Scientist: Which surface does this minibinder cover on its target, a carrier domain-containing protein from Burkholderia?

The target: MNDQPLILAPAGAPEQLRAQLIDELRAAVAATLHVAPDAPDVLDADLPLADAGLTSVELIDLIVSCQARHAIEFPPERLVGLTLGSLADGILAARDAGKGAR

The starting binder: SEREREERNQKVADKVIELAEAGESDEKIVEELEDATVDDVKAIYNIQEEYAVENGDEELFIKFLAVFKDAMAKAKEREAANQ

This is the structural model for those sequences.
């Protein structure tokens, strides 16, 4: 099947795509921190990931995984003070900047 | 041994700090890490983050983030290729 959710969702529902990315990222962070992914007050989308307990090494590991999964590259200045929300926004912005480009 | 590995990682970390402070390009600095495993890249980054934080050097901190993002990606690719 070539009907992958990641391909079908982006064009028609931008806020739904952002929410999907945040949910995906929340699950990855929750697994890293050994917390339940259904505890949204702990992993609120606007909570800085460092304040949630993610170490800098874990953050870099997450960033590298995001770059590979979404075929994007983050500018380094976006890596400071990340939240789930700003990371999702960064993924979307990087995908737009990379389309049809080098 | 673990002690010898830690000493090698410290030497690599010191070299990366030296190159970063000298203004070398990210690409040239990443070359110093091209033999590092994922675990070694993580250990080396912890040393450098600590250095940048202790010195209050935000530009150096961002420089290390950029370098280690690329080094980590390359280390993961090397380890996947060895599977």

Colleague: A mostly helical patch, with the target's Ser56, Val57, Ile60, Asp61 and Val64 on one side and Pro76, Leu79 and Val80 on the other. The binder meets it with its third and fourth helices. Every structure and binding effect here is computed, not measured.

Scientist: With arginine in place of the binder's Met72 and valine in place of Lys76, does it hold on as well?

Colleague: No, it is predicted to hold on far less well. Met72 lay against the target's Ile60 and Val64, and Lys76 paired with its Asp61. No reliable pose emerges. Putting charge on a greasy patch or removing the salt bridge could each be responsible.

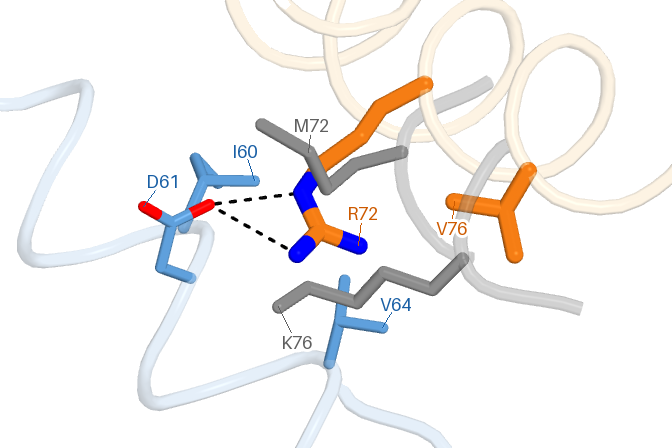
Arginine at 72 and valine at 76 near the target's Ile60, Asp61 and Val64, with old side chains gray, new ones orange and target residues blue. The close-ups each come from a single predicted structure, whose polar contacts are dashed; the text follows the consensus of the predictions, so the two can differ.

Scientist: Summarise the consequence of glutamine in place of Glu49 and leucine in place of Ala66.

Colleague: Greatly reduced predicted binding. Glu49 hydrogen-bonded to the target's Ser56, and Ala66 touched its Pro76. The binder now has no convincing placement, and either swap could be the cause.

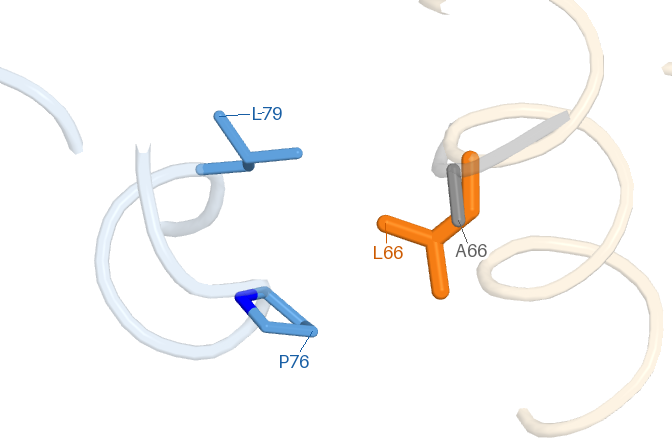
Leucine in place of Ala66, with the target's Pro76 and Leu79.

Scientist: Is leucine in place of Tyr45, with tryptophan in place of Ala73, an upgrade?

Colleague: No, it's a sideways move in the predictions, so we keep the starting design. Leucine retains the tyrosine's contact with the target's Ile60 and trades Ser56 for Val57. Tryptophan reaches the target's Val64, Gln67 and Ala68, but the extra coverage brings no net gain.

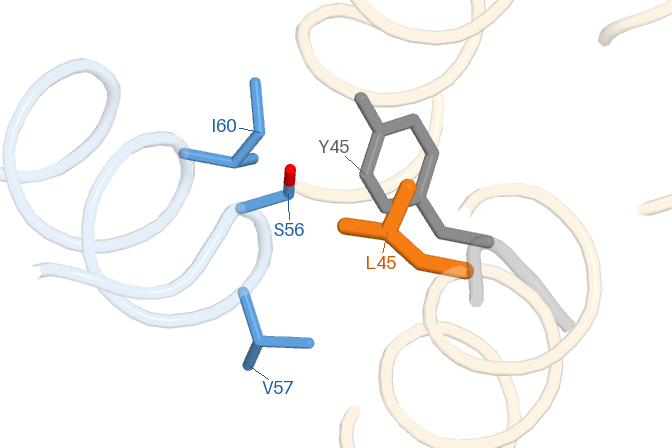
Leucine in place of Tyr45, with the target's Ser56, Val57 and Ile60.

Scientist: What do you expect from isoleucine in place of Met72?

Colleague: Probably improved binding, making this the best design so far. Both side chains touch the target's Ile60 and Val64, but the stiffer, branched isoleucine may fit them more snugly. The binder's Ala73 also settles against Val64, and its Asp70 no longer sits close to the target's like-charged Glu73.

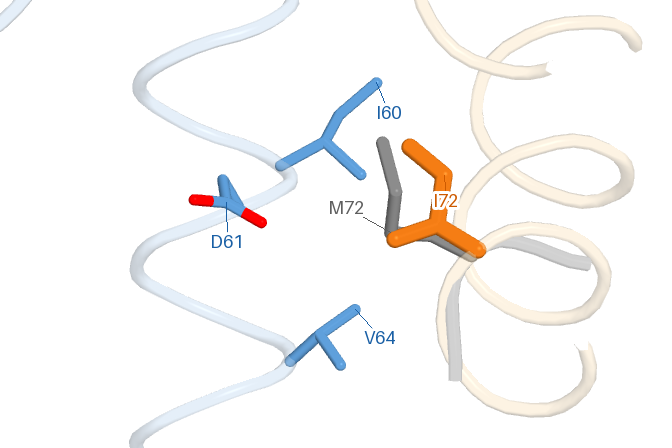
Isoleucine in place of Met72, with the target's Ile60, Asp61 and Val64.

Scientist: Would you keep glutamate in place of Lys42 together with methionine in place of Leu65?

Colleague: Drop them; predicted binding suffers. Methionine keeps leucine's contacts with the target's Ile60 and Leu79. Glutamate gives up lysine's salt bridge to the target's Asp61, instead hydrogen-bonding to Thr55 and the backbone of Ser56 and Val57. The binder's Tyr45 and Glu49 lose contacts too, so the new bonds may not repay the rearrangement.

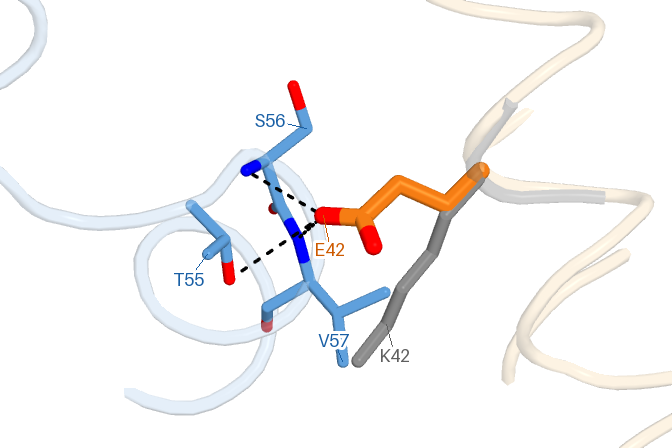
Glutamate in place of Lys42 near the target's Thr55, Ser56 and Val57, with the old binder overlaid on the new pose.

Scientist: How does arginine in place of Ala66 compare with the best design so far?

Colleague: Binding is likely much impaired. Arginine still touches the target's Pro76, but the binder's Tyr45 and Ile72 come off the target's Ile60 as its Phe68 moves in. Taken with the leucine design, this suggests that bulk here disturbs how the helix sits.

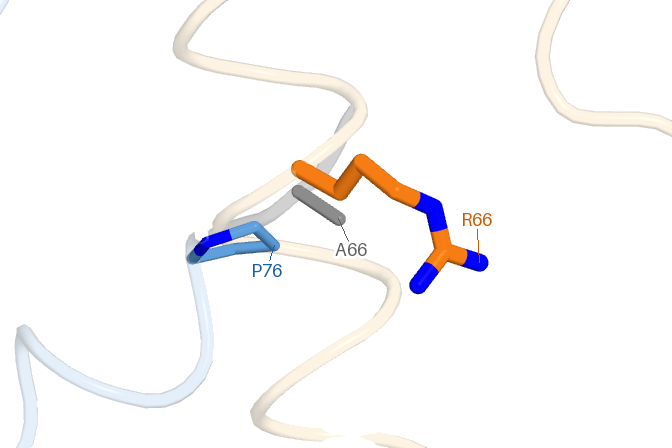
Arginine in place of Ala66, with the target's Pro76.

Scientist: Does the binder hold on as well with leucine in place of Lys69?

Colleague: No, its predicted grip is far weaker. Lysine hydrogen-bonded to the target's Gln67 and Phe74 backbone and formed a salt bridge with its Glu73. Leucine contacts the target's Ile60 and Ile63 instead, which apparently does not make up for what is lost.

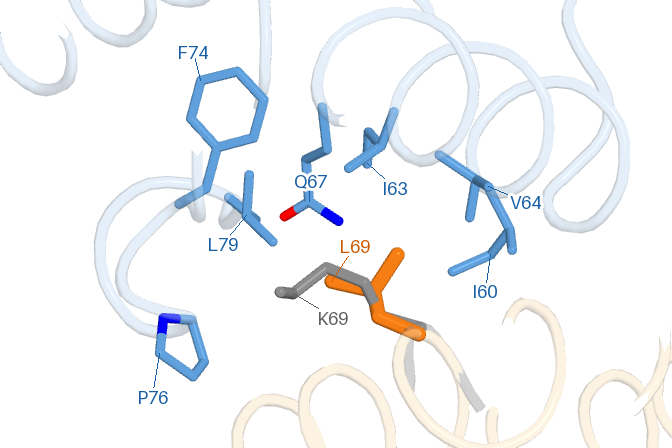
Leucine in place of Lys69, with target residues including Ile60, Ile63, Gln67 and Phe74.

Scientist: Sum up leucine in place of Glu49.

Colleague: Sharply reduced predicted binding. Leucine cannot supply glutamate's hydrogen bond to the target's Ser56, and no dependable pose is found. This edge of the interface seems to suit a polar partner.

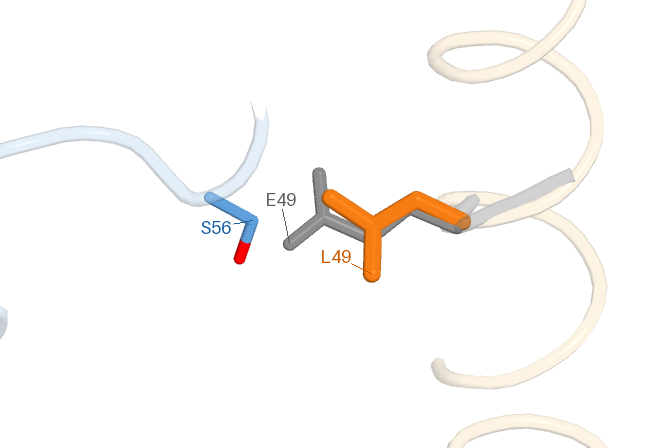
Leucine in place of Glu49 near the target's Ser56, overlaid on the earlier design's pose.

Scientist: Is tryptophan in place of Asn46 an upgrade?

Colleague: No, it's a predicted downgrade. Asparagine only grazed the target's Val57, whereas tryptophan lies against Thr55 and Val57. But the binder's Tyr45 and Ile72 lose the target's Ile60, so the large ring may gain its contacts by displacing more useful ones.

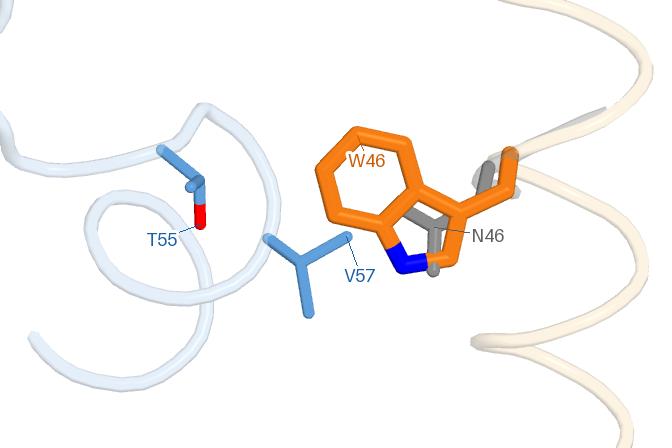
Tryptophan in place of Asn46, with the target's Thr55 and Val57.

Scientist: What is expected from leucine in place of Ile62 and isoleucine in place of Leu65?

Colleague: Probably improved binding, and both swaps join the best design so far. Position 62 goes from brushing the target's Val80 to resting on Glu77. Position 65 moves from the target's Ile60 to Pro76 while keeping Leu79, and the binder's Tyr45 gains a hydrogen bond to the target's Ser56. Shifting the branch points may improve the fit, though neither swap can take the credit alone.

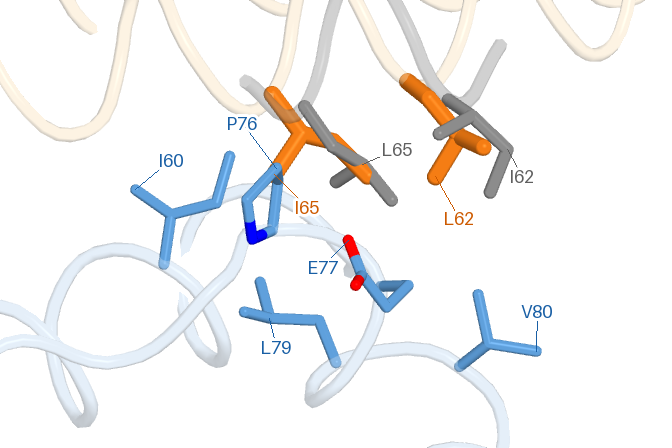
Isoleucine at 65 and leucine at 62, with the target's Ile60, Pro76, Glu77, Leu79 and Val80.

Scientist: Would you keep leucine in place of Phe61 and serine in place of Ala73?

Colleague: Either way; predicted binding hardly shifts, so they aren't carried forward. Phe61 only skimmed the target's Ser56, and leucine makes no lasting contact. Serine, like alanine, just brushes the target's Val64. Both positions look peripheral, although the binder's Tyr45 loses its hydrogen bond.

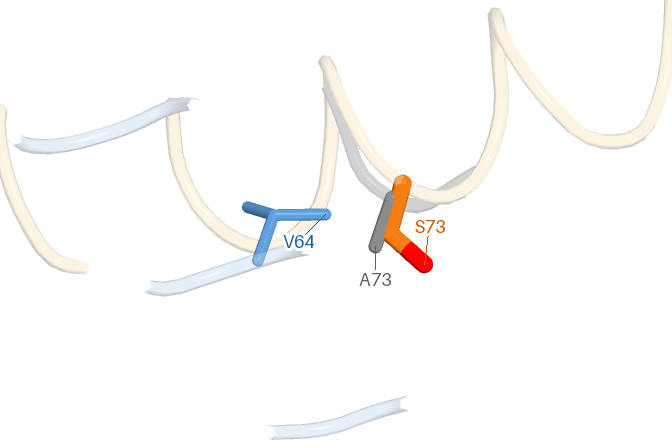
Serine in place of Ala73, with the target's Val64.

Scientist: How does methionine in place of Glu49, with glutamine in place of Phe61, compare?

Colleague: Binding is likely impaired. Methionine stays near the target's Ser56 without glutamate's hydrogen bond, and glutamine finds no steady partner. I suspect position 49, given the earlier designs, but this pair doesn't isolate it.

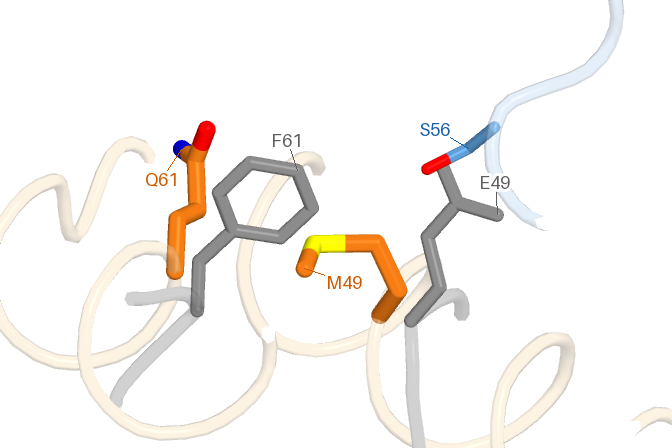
Methionine at 49 and glutamine at 61, with the target's Ser56.

Scientist: With isoleucine in place of Phe68 and tyrosine in place of Lys69, does it hold on as well?

Colleague: No, far less well in the predictions. Isoleucine rests on the target's Ile60, which phenylalanine only grazed. Tyrosine spreads from the target's Ile60 and Ile63 to Pro76 and Leu79, keeping the Phe74 backbone bond but losing those to Gln67 and Glu73. The binder's Tyr45 leaves the target's Ser56, so the added bulk may unseat the interface.

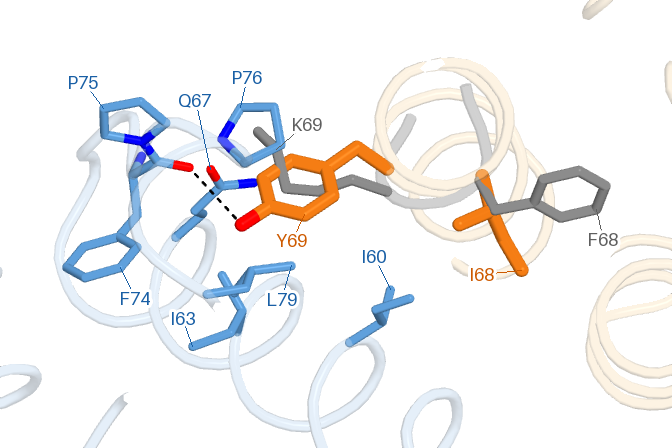
Tyrosine at 69 and isoleucine at 68, with target residues including Ile60, Ile63, Gln67, Phe74, Pro76 and Leu79.

Scientist: Summarise glutamate in place of Lys42 with phenylalanine in place of Lys76.

Colleague: Greatly reduced predicted binding. Both lysines formed salt bridges with the target's Asp61, and Lys76 also hydrogen-bonded to its Ser65. No trustworthy pose remains, plausibly because Asp61 loses its positive partners and faces a like charge.

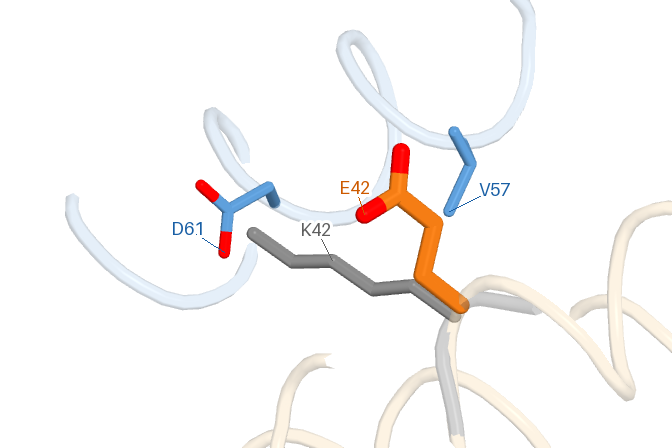
Glutamate in place of Lys42 near the target's Val57 and Asp61, overlaid on the earlier design's pose.

Scientist: Is going back to leucine in place of Ile65 and methionine in place of Ile72 an upgrade?

Colleague: No, it's a large predicted downgrade. Leucine leaves the target's Pro76 and Leu79 for Ile60, while methionine touches Ile60 and Val64 just as isoleucine did. The binder's Tyr45 loses its hydrogen bond as well. This supports the two isoleucines without separating their contributions.

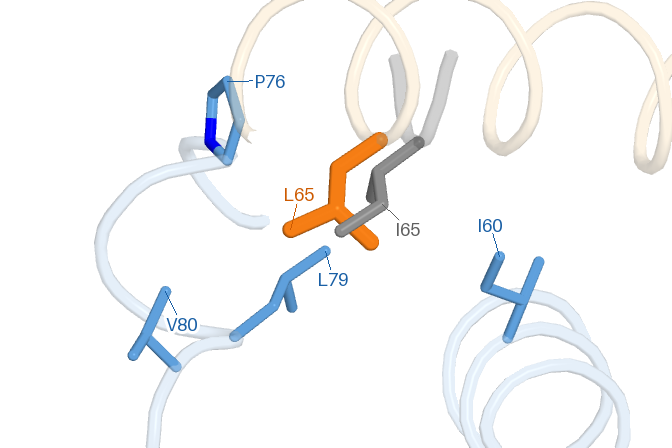
Leucine in place of Ile65, with the target's Ile60, Pro76, Leu79 and Val80.

Scientist: What do you expect from asparagine in place of Asp26 and methionine in place of Lys69?

Colleague: Probably improved binding, so this becomes the best design so far. Position 26, in the binder's second helix, has no steady target contact before or after. Methionine trades lysine's polar bonds for contact with the target's Pro76 and Leu79. Its slim, flexible chain may fit there as leucine and tyrosine could not, though removing the charge at 26 might also contribute.

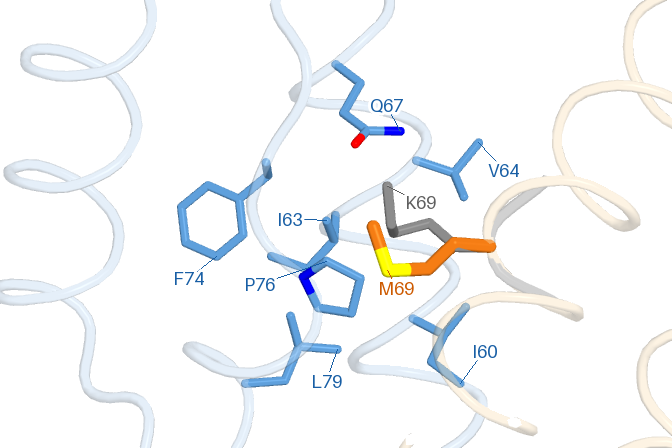
Methionine in place of Lys69, with target residues including Gln67, Phe74, Pro76 and Leu79.

Scientist: Would you keep serine in place of Ile72?

Colleague: Drop it; predicted binding suffers badly. Isoleucine covered the target's Val64, while small, polar serine scarcely reaches Val64 or Asp61. The binder's Tyr45 and Met69 also lose the target's Ser56 and Leu79, respectively, suggesting that hydrophobic bulk at 72 steadies the whole interface.

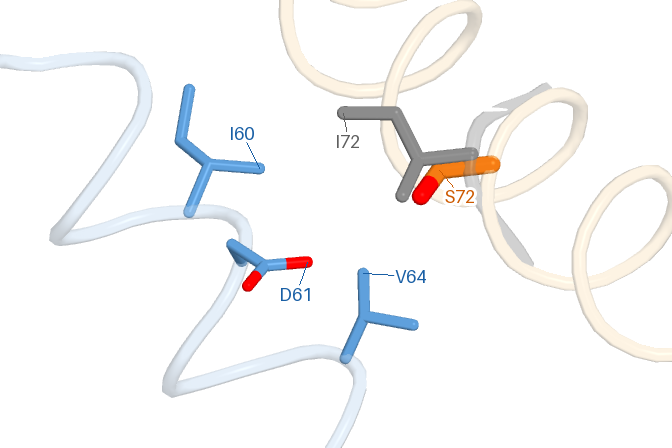
Serine in place of Ile72, with the target's Ile60, Asp61 and Val64.

Scientist: How does aspartate in place of Glu49 compare with the best design so far?

Colleague: Binding is likely much impaired. Both only graze the target's Ser56 here, so direct contacts don't explain it. The binder's Tyr45, Ala66 and Met69 all lose interactions. Aspartate is shorter and less suited to helices, which may matter.

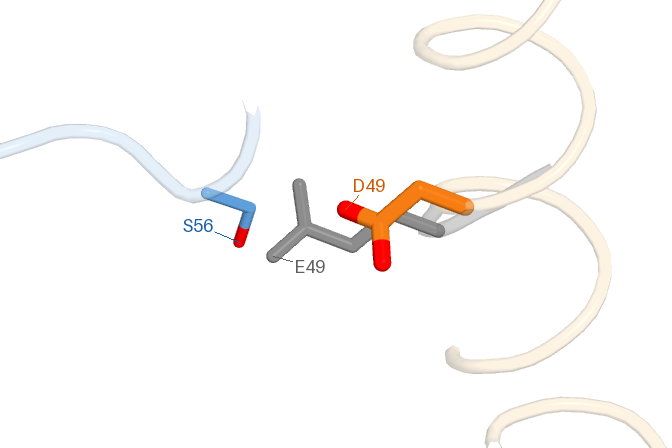
Aspartate in place of Glu49, with the target's Ser56.

Scientist: Which design is best overall?

Colleague: The one carrying Asn26, Leu62, Ile65, Met69 and Ile72. It has a confidently modelled interface and is predicted to bind far better than the start.

Its sequence: SEREREERNQKVADKVIELAEAGESNEKIVEELEDATVDDVKAIYNIQEEYAVENGDEELFLKFIAVFMDAIAKAKEREAANQ

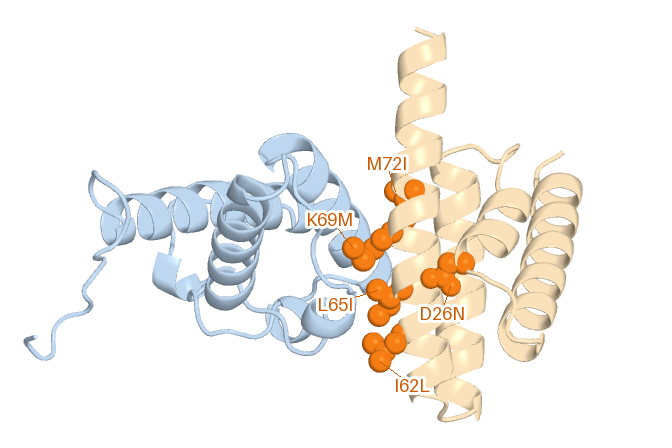
The final complex, with the target pale blue, the binder pale orange and side chains that differ from the start as orange spheres.

Scientist: So what does this target want from a binder?

Colleague: The predictions favor well-fitted hydrophobic side chains, supported by a few polar ones. The binder's Ile65, small Ala66 and flexible Met69 cover the target's Pro76, with Met69 reaching Leu79, and Ile72 covers the target's Val64. Lysines at 42 and 76 pair with the target's Asp61. Tyr45 spans the target's Ser56, Val57 and Ile60, though a design with leucine there does about as well. Glutamate is favored at 49, even where its contact is slight.

They disfavor bulk at 46 and 66, a small polar residue at 72, leucine at 69 and, less certainly, tyrosine at 69 or losing the lysines beside the target's Asp61. Extra contact at one position is no gain if it unseats the rest.